A histidine projects from a helix at one side of the binding site on the target, a BrnT family toxin. Beside it lies a sheet whose exposed leucine, valine and isoleucine side chains are bordered by arginines. The binder is an 88-residue helical minibinder. All structures and binding effects here are computed, and none is measured.

Target sequence: MKIKRFDWDNTNIEHIARHNVTPDEAEEAFIDALFRKGRDRRLLVYGVTDAGRYLLVVVILKPDGVARVITARDMSRSERRYYLREKGVW

Starting binder: MSEKLEKLLMRFMWFLEDNEEEVIKILKEEGFGFFGSIDIIVGYFDNKEGKKIIKILKKNRKKLKLSKEVLELLNELEKEIEKEEEEQ

Structure prediction before any mutation:
């Protein structure tokens, strides 16, 4: 999976700010992510920021490697457990 | 997904996150086993199940204290889902 750029505007930036997530943190989560495909180009991204935050990021994949972030927040306890299990940490 | 449906989903995501606990509780009573708002958006929203969810939310408008703006959003969203189903 190669993301060439992220489609940010005030709408999605303000949305993720409600969860105390910056655009930089959401993008960091993609570096070594666990990806799950949703319906119709929707993608769940489970990742860890440089500072060690476990984030769930949801994007819509657009043409030419563009990702539109719908939301980003800290993983719940069950989501983190799933992530760690799939990454083989436990 | 059309550009119009994408914009409606973004607005709907704000609503779901603001009302997540009550929405999930209501949907559980109706037989849906969602864990959170993201399950709704990622997997269940672009077809017959999405229309069911919208109808259930409208049925519970008093419990959810839905504003006129949110009711209009739900109506537009339902219409756009139906439109895309017909074009398939």
């Amino acid at each position: 999976m190669k993301i060439k750029r992220f489609d940010w505007d005030n709408t999605n930036i303000e949305h993720i700010a409600r969860h105390n997530v910056t655009p930089d943190e959401a993008e960091e989560a993609f570096i070594d992510a666990l990806f799950r495909k949703g319906r119709d180009r929707r993608l769940l991204v489970y990742g860890v920021t440089d500072a060690g935050r476990y984030l769930l990021v949801v994007v819509i994949l657009k043409p030419d490697g563009v990702a539109r972030v719908i939301t980003a927040r800290d993983m719940s306890r069950s989501e983190r457990r799933y992530y760690l299990r799939e990454k083989g940490v436990w | 997904m059309s550009e119009k449906l994408e914009k409606l989903l973004m607005r709907f995501m704000w609503f779901l996150e603001d009302n997540e606990e009550e929405v999930i509780k209501i949907l559980k009573e109706e037989g849906f086993g969602f864990f959170g708002s993201i399950d709704i958006i990622v997997g269940y929203f672009d077809n017959k199940e999405g229309k069911k969810i919208i109808k259930i939310l409208k049925k519970n408008r008093k419990k959810l204290k839905l504003s006129k703006e949110v009711l209009e959003l739900l109506n537009e969203l339902e219409k756009e889902i139906e439109k895309e189903e017909e074009e398939q």

The binder's first helix runs past that histidine, target H15, while its second lies across the sheet near target L44 and V58. Each trial mutates the working design, meaning the best binder so far.

## Trial 1: E17Y and D18H

Binder E17 hydrogen-bonds to target H15, H19 and T71, and its neighbour D18 forms a salt bridge with target R18. With E17Y and D18H, the predicted grip is far looser than before. No reliable bound arrangement emerges. Removing both carboxylates probably undoes this polar network, though their effects cannot be separated.

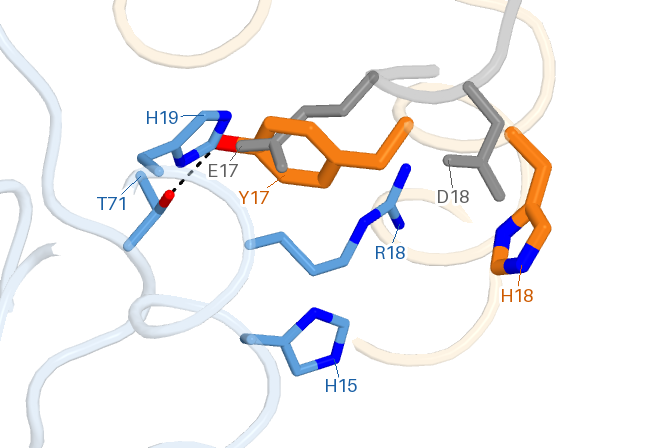
E17Y and D18H near target H15, R18, H19 and T71, with old side chains gray, new ones orange and target residues blue. Here and below, any dashes link polar atoms that lie close in one sampled model; only those that persist from model to model count as bonds in the text.

## Trial 2: M1L and I38V

Binder M1 touches target D40, R42 and I60, while I38, in the second helix, rests against target L44, L56, V58 and T71. The M1L, I38V variant is predicted to bind about as well as the working design, and is not kept. L1 retains only target I60 and V38 loses target T71, while binder F45 gains a backbone hydrogen bond to target R42. Both positions seem to tolerate conservative hydrophobic changes.

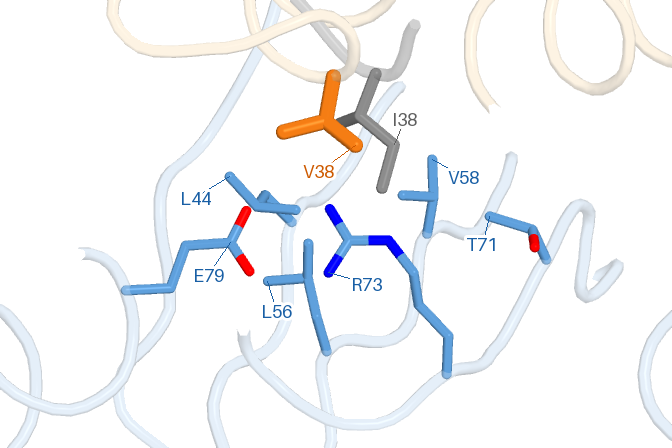
I38V near target L44, L56, V58 and T71.

## Trial 3: E6I, V42Y and D46W

Binder E6 and D46 form salt bridges with target K62 and R39, respectively, and V42 touches target L44 and pairs backbones with R39. Versus the working design, the E6I, V42Y, D46W variant is predicted to be much the weaker binder. It cannot be placed with confidence. Lost charge pairing and crowding by the large rings are both plausible causes.

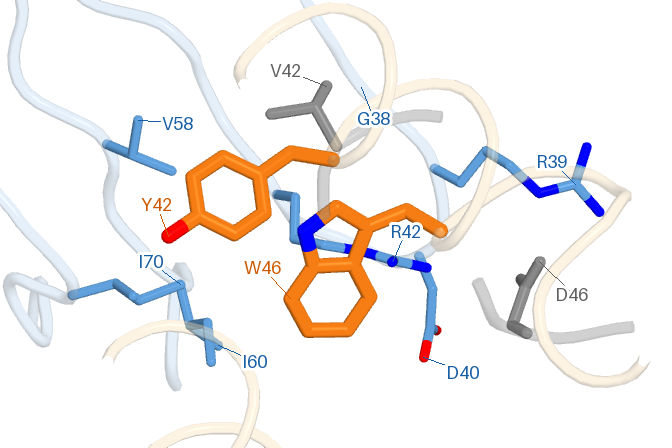
V42Y and D46W overlaid on the earlier pose, near target G38, R39, D40 and R42.

## Trial 4: M1K and W14T

Binder M1 lies against target D40, R42 and I60, and W14, in the first helix, contacts target H15 and R18, hydrogen-bonding to the histidine. Benchmarked against the working design, the M1K, W14T variant ranks far lower for predicted binding. No convincing complex forms. Threonine may cover too little of the target helix, or lysine may be repelled by target R42.

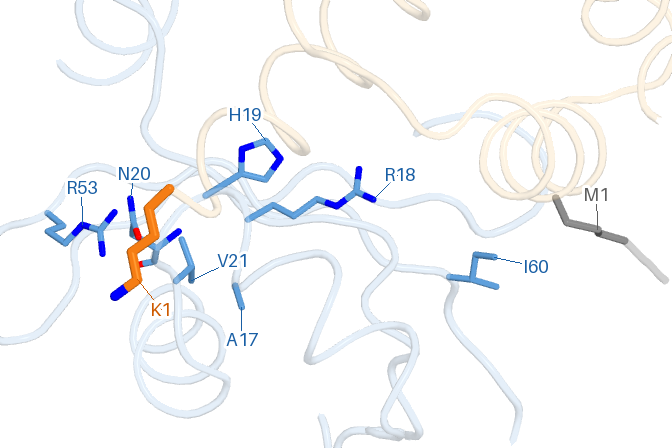
M1K overlaid on the earlier pose, with target R18, H19, R53 and I60.

## Trial 5: D39Q and G43A

In the binder's second helix, D39 has no steady partner and G43 only grazes target R39. Carrying D39Q and G43A, the modelled complex appears more stable, and this becomes the working design.

Q39 lies against target L56, V58 and R73 and hydrogen-bonds to R73. A43 touches target L44 and pairs backbones with target R39. The binder shifts, drawing its I38 off the sheet and letting its S37 hydrogen-bond to R73. A neutral amide and an added methyl probably suit this hydrophobic patch, but neither can be credited alone.

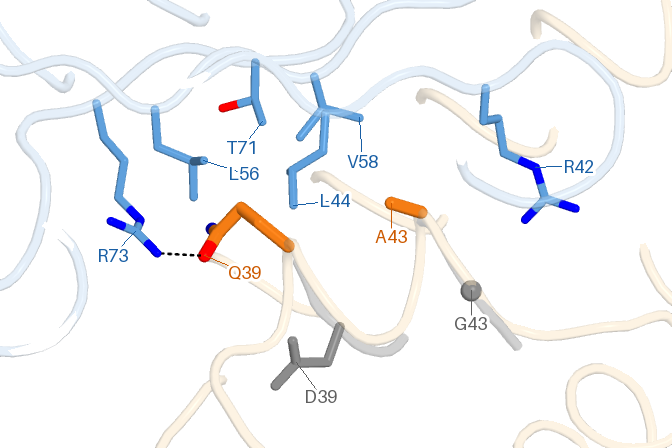
D39Q and G43A near target L44, L56, V58 and R73, with the old binder overlaid on the new pose.

## Trial 6: M10I

Binder M10, in the first helix, now contacts target R68 and I70. With M10I, the predicted grip is hardly tighter or looser than before, so methionine stays. The isoleucine touches target I60 instead. Binder E6 loses both a salt bridge to target R68 and an unfavorable approach to target D7, changes that may roughly cancel.

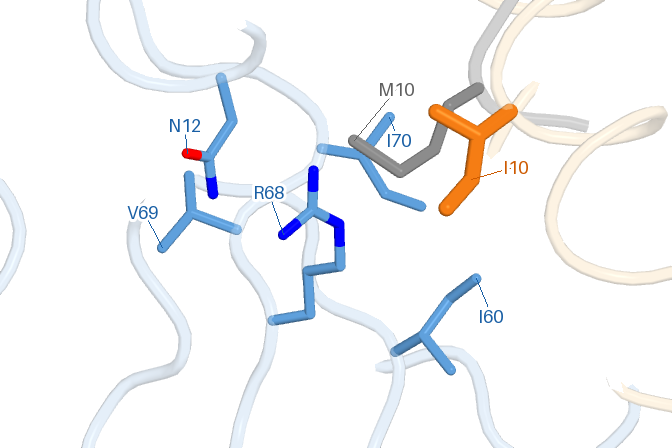
M10I near target I60, R68 and I70.

## Trial 7: Y44L

Binder Y44, in the second helix, lies over target K37 and G38. The Y44L variant is predicted to be a far worse binder than the working design. Its position on the target becomes uncertain. In this setting, leucine may be unable to replace the broad contact that a flat ring makes with the strand.

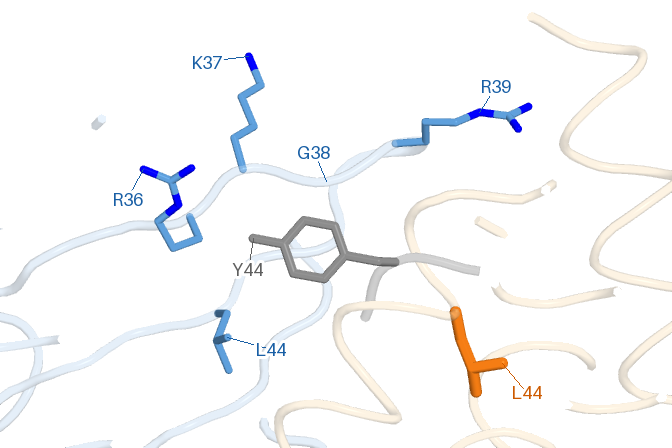
Y44L near target R36, K37, G38 and L44.

## Trial 8: A43G and Y44F

Binder A43 contacts target L44 and the backbone of R39, while Y44 covers target K37 and G38. Versus the working design, the A43G, Y44F variant is expected to be the weaker binder. G43 loses alanine's contacts and merely brushes target R42, whereas F44 meets target R36, G38 and L44. Glycine's flexibility and missing methyl are a likely cost, though the lost tyrosine hydroxyl could also matter.

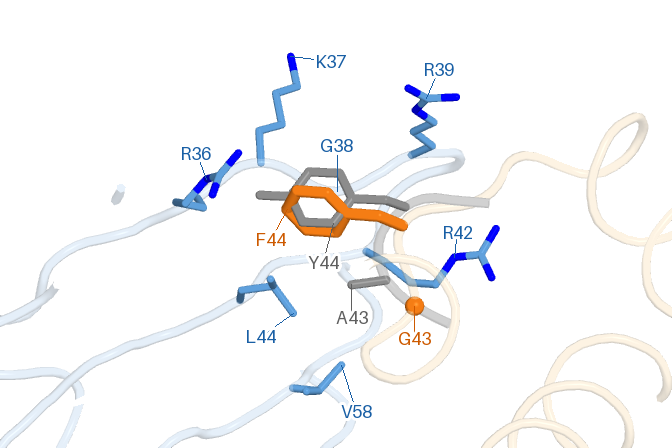
A43G and Y44F near target R36, G38, R39, R42 and L44.

## Trial 9: W14Y

Binder W14 now sits against target T11, N12 and H15 and hydrogen-bonds to the backbone of target I70. Benchmarked against the working design, W14Y ranks higher for predicted binding and is carried forward. Tyrosine keeps the T11 and H15 contacts and the hydrogen bond, and also presses against I70. The smaller ring probably fits better between the target's helix and sheet.

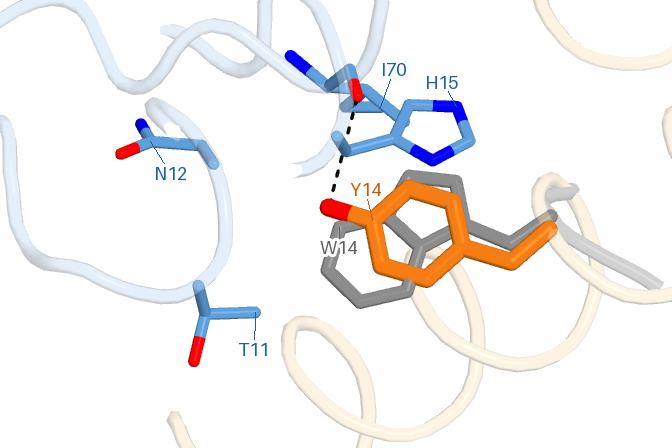
W14Y near target T11, N12, H15 and I70.

## Trial 10: E17Q

Binder E17 still hydrogen-bonds to target H15, H19 and T71. Carrying E17Q, the modelled complex appears far less stable than the working design. No dependable pose remains. Glutamine is nearly the same size but neutral, with a donor in place of an acceptor, so this histidine and threonine cluster seems to need the carboxylate itself.

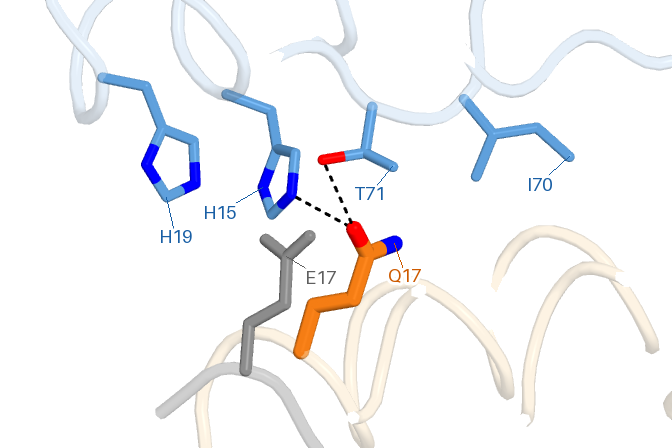
E17Q near target H15, H19 and T71.

## Trial 11: L5F and Y44L

Binder L5, in the first helix, makes no lasting contact, and Y44 now rests on target L44. With L5F and Y44L, the predicted grip is far looser than before. The variant finds no clear placement. This resembles Y44L alone, so losing the tyrosine may explain it, leaving the effect of L5F unknown.

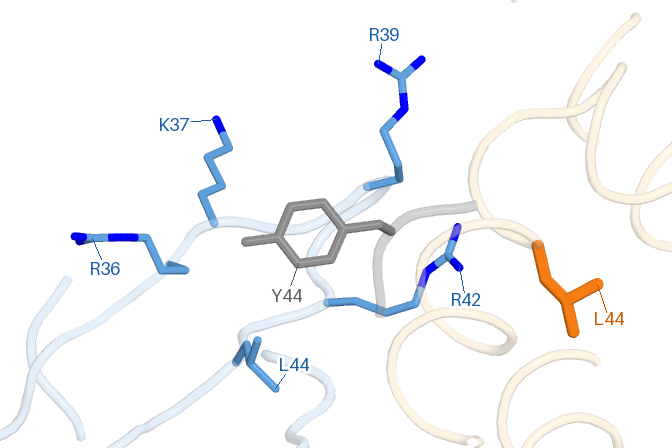
Y44L overlaid on the earlier pose, near target R36, K37 and L44.

## Trial 12: M10D and Y14E

Binder M10 touches target R68 and I70, and Y14 spans target T11, H15 and I70. The M10D, Y14E variant is predicted to be a much worse binder than the working design. There is no trustworthy interface to inspect. Despite the nearby arginines, burying carboxylates against hydrophobic I70 is probably costly, as is losing the ring.

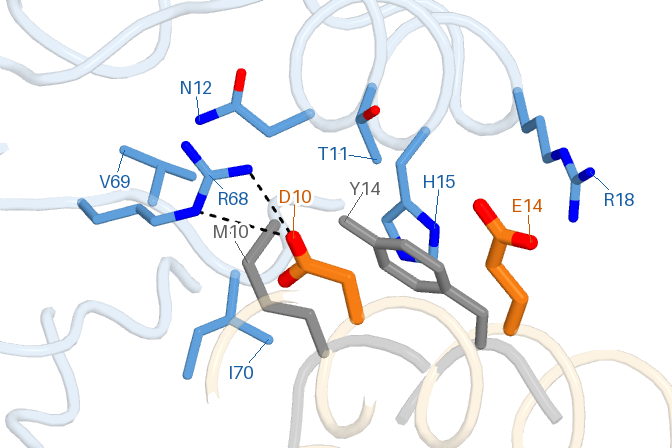
M10D and Y14E near target T11, H15, R68 and I70.

## Trial 13: M13Y and E17M

Binder M13 nestles against target V58, I70 and T71, beside the hydrogen bonds made by E17. Versus the working design, the M13Y, E17M variant is expected to be far weaker. Y13 trades its packing for a hydrogen bond to target R42, and M17 touches T71 without bonding to it or the histidines. Losing the carboxylate could suffice, as E17Q suggests, though tyrosine may also fit poorly.

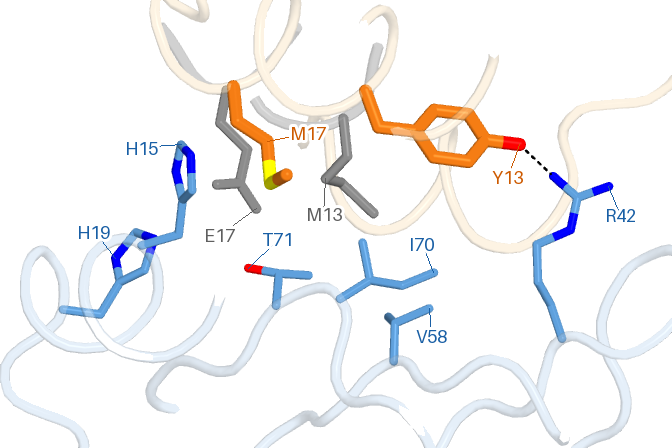
M13Y and E17M near target H15, H19, R42, V58, I70 and T71.

## Trial 14: I40T and Y44L

Binder I40, in the second helix, only skims target L44, Y46 and E79, while Y44 contacts target L44. Benchmarked against the working design, the I40T, Y44L variant ranks higher for predicted binding, and both mutations are kept.

T40 settles against target L44, and the new leucine meets target R36 and L44. Binder L5, L9 and A43 gain contacts with target D40, R42 and V58, respectively, although A43 loses its backbone bond. Since Y44L fares badly in both trials that retain I40, the smaller threonine may let the helix sit in a way that suits leucine. I40T is not tested alone.

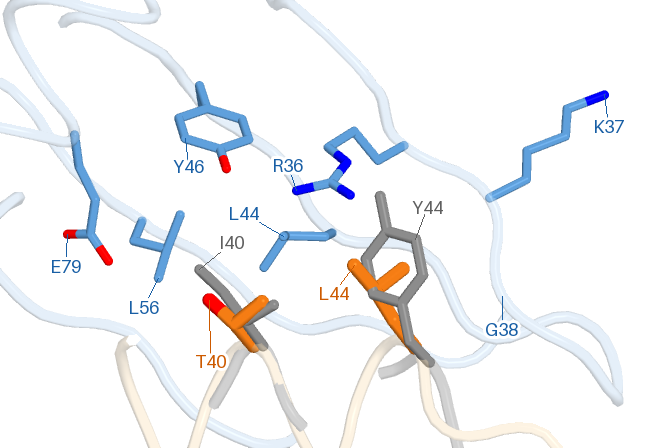
I40T and Y44L near target R36, L44, Y46 and E79.

## Trial 15: Y14T and Q39V

Binder Y14 contacts target H15 and I70 and bonds to the I70 backbone, while Q39 hydrogen-bonds to target R73. Carrying Y14T and Q39V, the modelled complex appears far less stable than the working design. T14 bonds to H15 but no longer reaches I70, and V39 exchanges R73 for target L44, L56 and V58. The added hydrophobic contact apparently cannot repay the loss of the ring and the original hydrogen bonds.

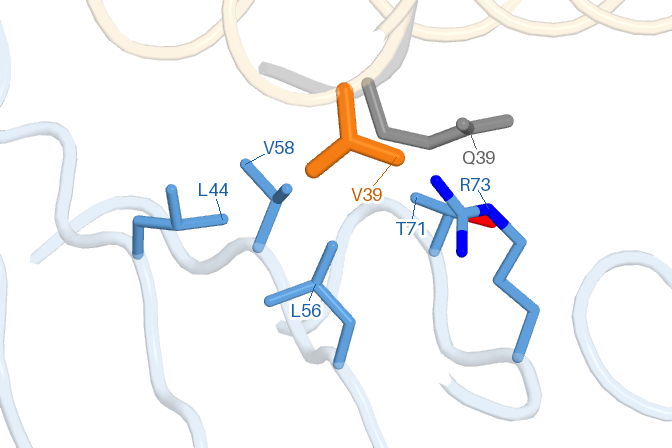
Q39V near target L44, L56, V58 and R73.

## Trial 16: L5F, M10I and I38V

Binder L5 touches target D40, M10 touches target R68 and I70, and I38 has no steady partner. With L5F, M10I and I38V, the predicted grip is tighter than before, and all are kept. F5 stays on D40, I10 retains I70, and V38 remains unengaged. Binder E6 again loses its pairing with R68 and its proximity to target D7. These contacts do not clearly explain the gain.

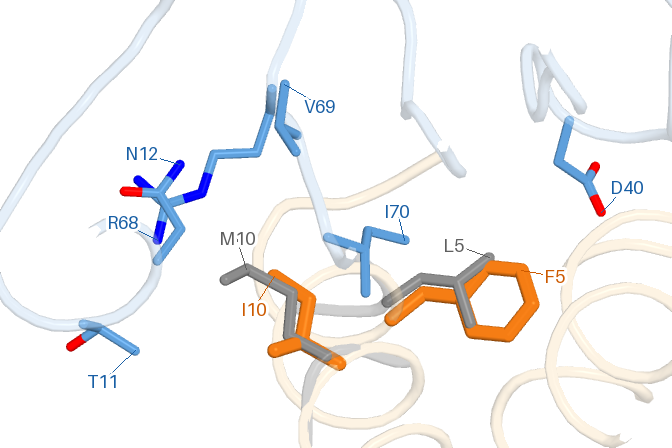
L5F and M10I near target D40, R68 and I70.

## What the target wants

The best design overall comes from trial 16 and is predicted to bind far better than the start, with a confidently modelled interface. It carries L5F, M10I, W14Y, I38V, D39Q, I40T, G43A and Y44L.

Final binder: MSEKFEKLLIRFMYFLEDNEEEVIKILKEEGFGFFGSVQTIVALFDNKEGKKIIKILKKNRKKLKLSKEVLELLNELEKEIEKEEEEQ

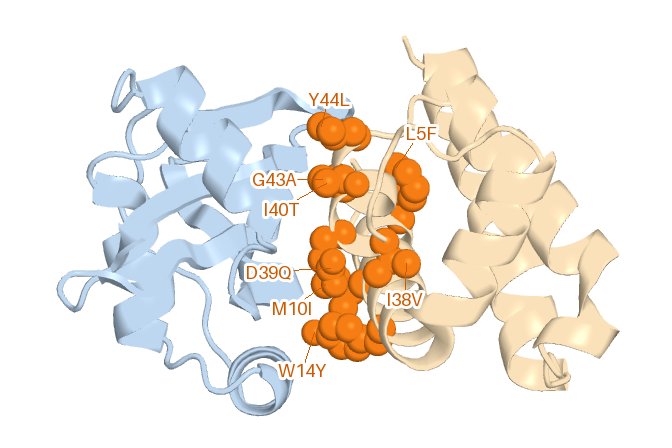
The final complex, with the target pale blue, the binder pale orange and side chains that differ from the start as orange spheres.

On the binder's first helix, the predictions most clearly favor glutamate at 17, facing target H15, H19 and T71, and a hydrogen-bonding aromatic at 14, with tyrosine ahead of tryptophan. Hydrophobic side chains at 10 and 13 cover target I70. Binder E6 and D18 pair with target K62 and R18, though neither is tested alone.

On the second helix, the predictions favor glutamine at 39, reaching target R73, together with alanine at 43 over target L44 and V58. Threonine at 40 and leucine at 44 are best carried as a pair. Binder positions 1 and 38 appear tolerant of conservative changes.

The computed results argue against neutralizing E17 or placing leucine at 44 while I40 remains. Less directly, combined mutations warn against small or acidic residues at 14, an acid at 10, glycine at 43, and bulky rings at 13, 42 and 46.